# Changes to an antibody Fv against an HPr domain-containing protein

The starting design is an antibody Fv whose heavy chain (HC) and light chain (LC) sit together against an HPr domain-containing protein from Eubacteriales. All structures and binding effects here are computed, not measured.

Target: MSKKELVVGTSLVERPIAMLVQTAGRYASELHLQMDNKNINLKSIMGVISIGNLVGHDVVISADGPDEEEALEAIVEFLS

Starting design: VH: DVQLQESGPSLVKPSQTLSLTCSVTGDSSSNDSWSWIRKFPGNRLEYMGYVDFEGEGYYNPSLKSRISITRDTSKNQYYLDLNSVTTEDTATYYCANDQFDYWGQGTLVTVSA VL: DIVLTQSPATLSVTPGNSVSLSCRASQSEYSILHWYQQKSHESPRLLIKYASIRASGIPSRFSGSGSGTDFTLSINSVETEDFGMYFCQQITPGTATFGGGTKLEIK

Predicted complex (target, then binder):
């Protein structure tokens, strides 16, 4: 399992949240976002679209699986 | 691959509760949420709601006072309860996975006196 | 509340010709839109996810496009197995909405 803390950047202002779910779906690893005591499966459509405004929040991204380092980097890049 | 199958009564009387089970087999590890959808006579589809991985139900506002969707994770089963049914609840009921790429075969429920 | 309006209600086509099916959403805010095919006595089959991505196993003659409130399903060189109902679905926080459907039938 690999993890990274970050503050969600402003790149999400112009990116549809659906692209986050698509990006997560490209990887075999399990992917989760933790924010405000919520733990959200990034491959879950309903889970992701119900998050609300992420910009400026502190989050922890976790990846667990065969491609976890690549998956983690992709999600962190998307959220930066 | 995931397989879903709906089960339950095919005939329910008005004012009773309609109770259905979605049984899931295969590799469901990437799916956290499970949905119920119904198709009325005349080919109209209605999304009813879903249950998330923590067991919290989320419902179409048109059904919110009458619907409950729950789960038993140990059995990999997901349940629909629809209270106080009328003949207008006659439909084919489907369950589907989070990404909507797997659906059960559907079960016809007729509400009739 | 989101309303999805599909047009036309019925589309008659000679096999081999191409068609476009329209889905219009009353709101554009969350653009998670899926397309389904449903034949008689079968479950819905996911064709296009996220407006433009073919689902696994779907032939390349199916494609999706659109932005904002207007979405299109295109079928190039319609085959006889393509006749049936087509539905669009918009997924929003906490729920989803289906369109009324387009029936694709042989001319």

Numbering is sequential along each chain. The HC supplies the hydrogen bonds: Asp32 to target Asn41, Asp98 to target Ser44 and the Ile45 backbone, and Gln99 to the target's Lys43 backbone. HC Tyr47 and Tyr50 rest against target Met46. The LC loops cover the target's helical residues Ala18, Val21, Gln22, Ile45, Met46 and Ile49.

Round 1. Phenylalanine in place of HC Tyr50, in CDR-H2, seems to hurt predicted binding. The ring still lies against target Met46, but HC Asp98 loses its bond to the target's Ile45 backbone. Only a hydroxyl has gone, which suggests that a polar tip is useful here.

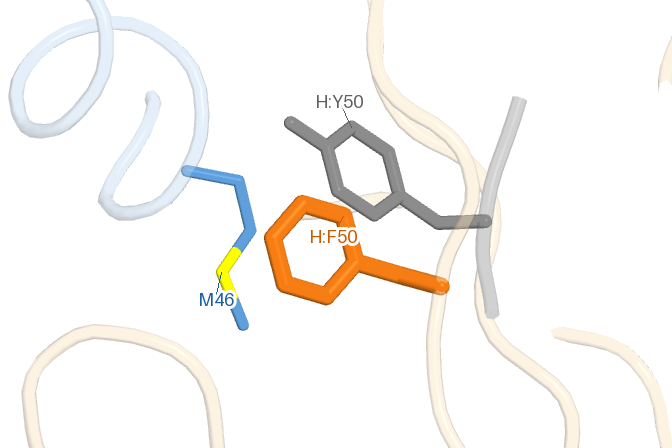
Phenylalanine in place of HC Tyr50 beside target Met46, with the old side chain gray, the new one orange and the target blue. The close-ups each come from a single predicted structure, whose polar contacts are dashed; a bond that most other predictions lack is treated as absent in the text.

Round 2. With histidine in place of HC Gln99, in CDR-H3, the binder is predicted to bind tighter. Histidine keeps the bond to the target's Lys43 backbone and adds packing against Ile45, while HC Phe100 reaches target Met46. The ring probably helps by offering both a polar nitrogen and a flat face. This becomes the parent sequence.

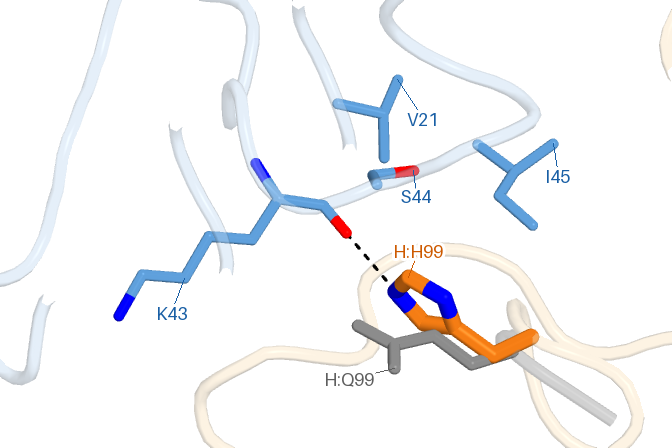
Histidine in place of HC Gln99, with target Val21, Lys43, Ser44 and Ile45.

Round 3. With threonine in place of LC Ile53, in CDR-L2, predicted engagement remains steady. Either side chain only grazes target Gln22, and the loss of a bond from HC Asp98 to the target's Met46 backbone has no evident cost. The parent stays.

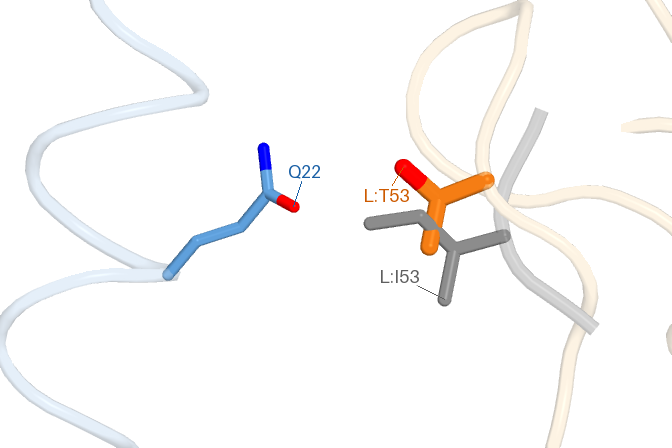
Threonine in place of LC Ile53, with target Gln22.

Round 4. Phenylalanine in place of LC Ile91 with valine in place of LC Thr92, both in CDR-L3, is a predicted setback. Phenylalanine covers target Ile45 and Met46 as isoleucine did, and valine only brushes the surface. HC Asp98, however, lets go of target Ser44. Added bulk may shift the fit, though neither change can be blamed alone.

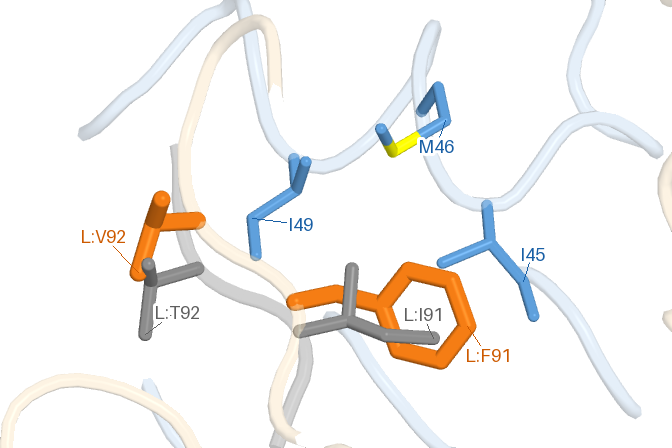
Phenylalanine and valine in place of LC Ile91 and Thr92, with target Ile45, Met46 and Ile49.

Round 5. Put simply, glutamate in place of HC Ser33, in CDR-H1, leaves the modelled binder sticking much as before. It trades packing on target Met46 for a hydrogen bond to Ser44, and HC Phe53 settles onto the target's strands. Gains and losses apparently cancel, and the change is not kept.

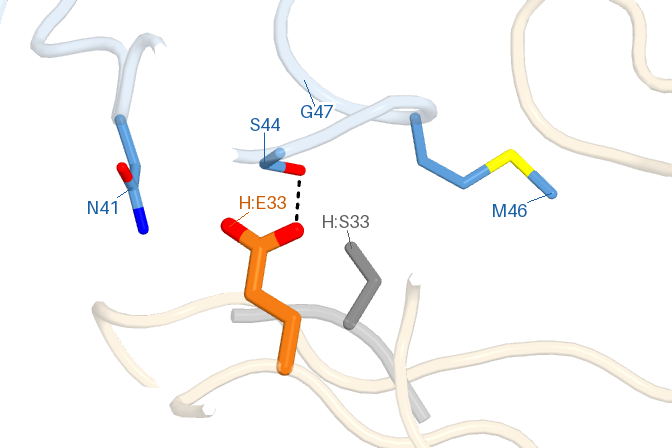
Glutamate in place of HC Ser33, with target Asn41, Ser44, Met46 and Gly47.

Round 6. The thing to know about methionine in place of HC Tyr50 is that it greatly weakens the predicted interaction. Methionine still meets target Met46, but HC Ser33 no longer does, and LC Tyr50 leaves target Ile45. As with phenylalanine, hydrophobic contact alone seems insufficient here.

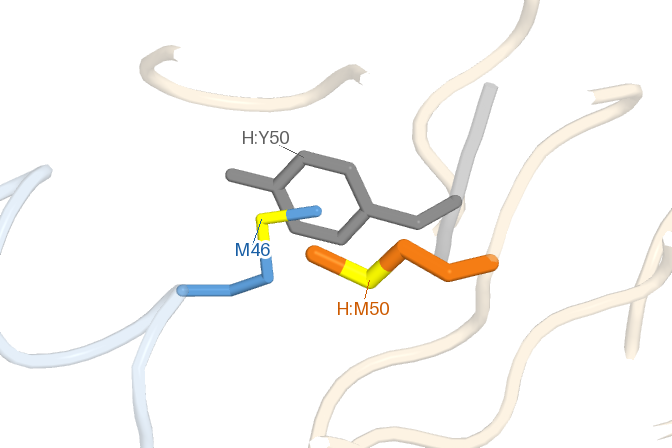
Methionine in place of HC Tyr50, with target Met46.

Round 7. Aspartate in place of HC Ser30, in CDR-H1, seems neutral for predicted binding. Simple contact with target Lys43 becomes a salt bridge, while HC Phe100 slips off target Met46. Ion pairs often earn little where water competes for them, which may apply here. The parent stays.

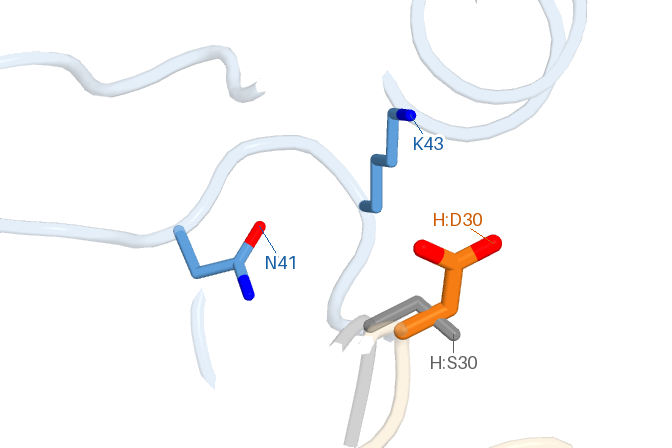
Aspartate in place of HC Ser30, with target Asn41 and Lys43.

Round 8. With glutamine in place of HC Tyr50 and alanine in place of HC Gly57, the binder is expected to bind tighter. Glutamine keeps the contact with target Met46 and, like tyrosine, has a polar end; position 57 has no lasting contact either way. HC Ser33 and Phe100 leave Met46, but HC Phe53 gains target His32 and Asn39, and HC Glu54 bonds to Asn39. CDR-H2 may sit better on the strands, though the credit cannot be divided. Both changes enter the parent sequence.

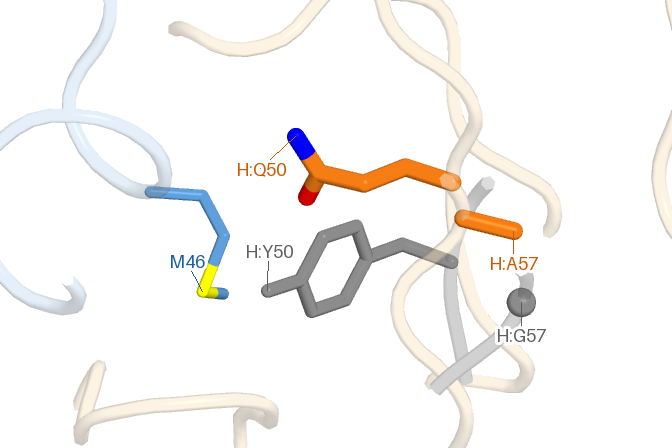
Glutamine and alanine in place of HC Tyr50 and Gly57, with target Met46.

Round 9. With threonine in place of HC Asp32, predicted engagement fades. Aspartate's hydrogen bond to target Asn41 gives way to glancing contacts, and the strand contacts just gained by HC Phe53 and Glu54 disappear. The carboxylate probably helps hold this side of the interface in place.

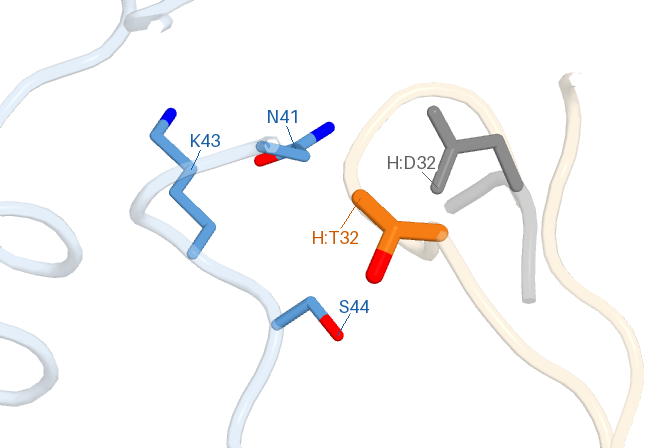
Threonine in place of HC Asp32, with target Asn41, Lys43 and Ser44.

Round 10. Glutamine in place of HC Asp98, in CDR-H3, is a large predicted setback. It bonds to the target backbone at Lys43 and Ile45 but abandons Ser44, and strand contacts from HC Asp32 and Phe53 go too. Target Ser44 leads into a helix, where exposed backbone amides plausibly suit a short carboxylate better than a longer, neutral group.

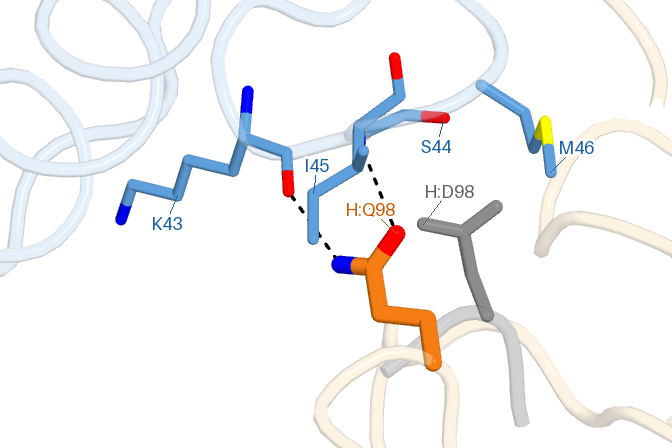
Glutamine in place of HC Asp98, with target Lys43, Ser44, Ile45 and Met46.

Round 11. Put simply, threonine in place of LC Tyr50, in CDR-L2, makes the modelled binder stick less tightly. Tyrosine lies across target Gln22 and Ile45, whereas threonine merely skims Ala18 and Gln22. It appears too small to span these helices.

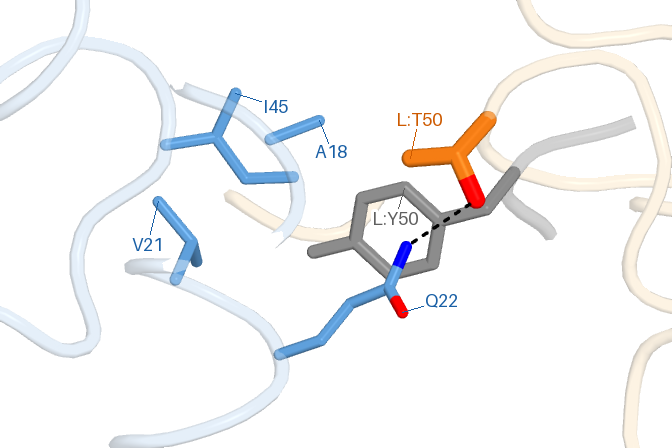
Threonine in place of LC Tyr50, with target Ala18, Val21, Gln22 and Ile45.

Round 12. Glutamate in place of LC Tyr30, in CDR-L1, leaves the predicted interaction essentially alone. Both residues only just reach target Ile49, so there is presumably little to gain or lose. The parent stays.

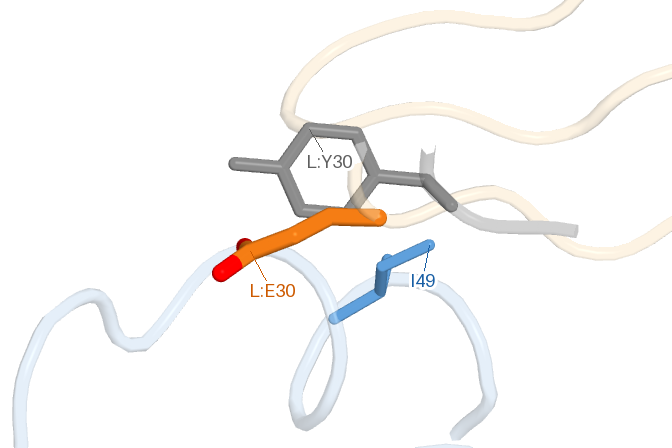
Glutamate in place of LC Tyr30, with target Ile49.

Round 13. Aspartate in place of HC Tyr58, in CDR-H2, seems to hurt predicted binding badly. Tyrosine covers target Met46 and Ser50, while aspartate makes no sustained contact. A short, charged side chain is probably a poor substitute for a ring over methionine.

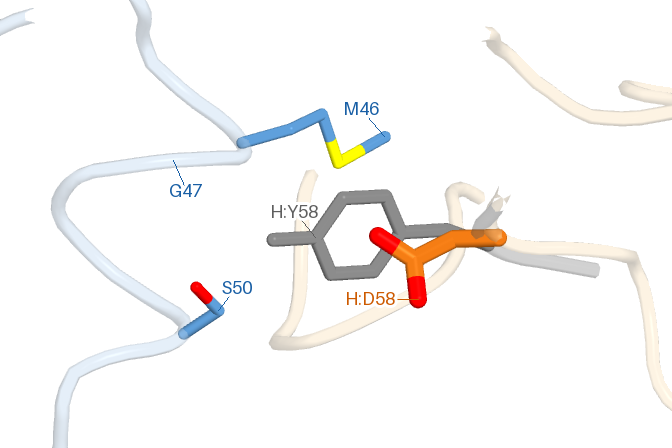
Aspartate in place of HC Tyr58, with target Met46, Gly47 and Ser50.

Round 14. With aspartate in place of HC Asn31, in CDR-H1, the binder is predicted to bind tighter. Asparagine had no stable contact. Aspartate hydrogen-bonds to target His32, rests against Glu30 and bonds through its backbone to Asn41. These gains apparently outweigh the like charge of Glu30 and the loss of the HC Asp32 and Glu54 hydrogen bonds. The change is carried forward.

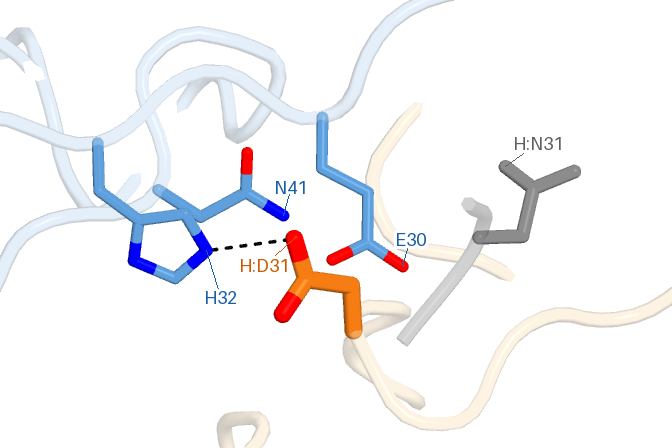
Aspartate in place of HC Asn31, with the old binder laid onto the new pose beside target Glu30, His32 and Asn41.

Round 15. With threonine in place of HC Gln50 and glutamate in place of LC Pro93, predicted engagement fades sharply. Threonine still touches target Met46, but glutamate gives up most of proline's contact with target Ile49, and LC Gly94 loses its backbone bond to target Ser50. Proline may brace CDR-L3, although the shorter HC side chain could share the blame.

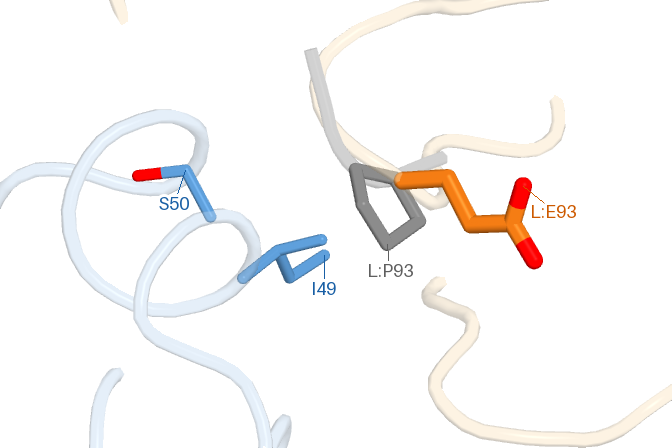
Glutamate in place of LC Pro93, with target Ile49 and Ser50.

The best design is the parent sequence from round 14, carrying HC Asp31, Gln50, Ala57 and His99. Its modelled interface is confident, and it is predicted to bind far better than the starting design.

Final design: VH: DVQLQESGPSLVKPSQTLSLTCSVTGDSSSDDSWSWIRKFPGNRLEYMGQVDFEGEAYYNPSLKSRISITRDTSKNQYYLDLNSVTTEDTATYYCANDHFDYWGQGTLVTVSA VL: DIVLTQSPATLSVTPGNSVSLSCRASQSEYSILHWYQQKSHESPRLLIKYASIRASGIPSRFSGSGSGTDFTLSINSVETEDFGMYFCQQITPGTATFGGGTKLEIK

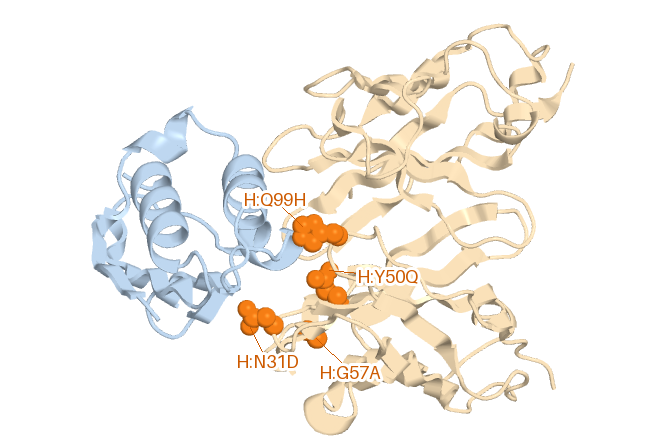
The final complex, with the target pale blue, the binder pale orange and the changed side chains as orange spheres.

Against this target, the predictions favor a short carboxylate at HC 98 for target Ser44 and the Ile45 backbone, with histidine beside it at HC 99. Along the target's strands they favor aspartates at HC 31 and 32, with HC Phe53 lying over target His32, Asn39 and Asn41. Target Met46 seems best served by a ring at HC 58 and a long, polar-tipped residue at HC 50, with glutamine tested only alongside HC Ala57. On the helices they favor keeping LC Tyr50 and, less certainly, LC Ile91 and Pro93.

They argue against purely hydrophobic residues at HC 50, shrinking HC Tyr58 or LC Tyr50, and trading HC Asp32 or Asp98 for neutral side chains. The changes tried at HC 30 and 33 and LC 30 and 53 make little predicted difference, even when they add a salt bridge or hydrogen bond.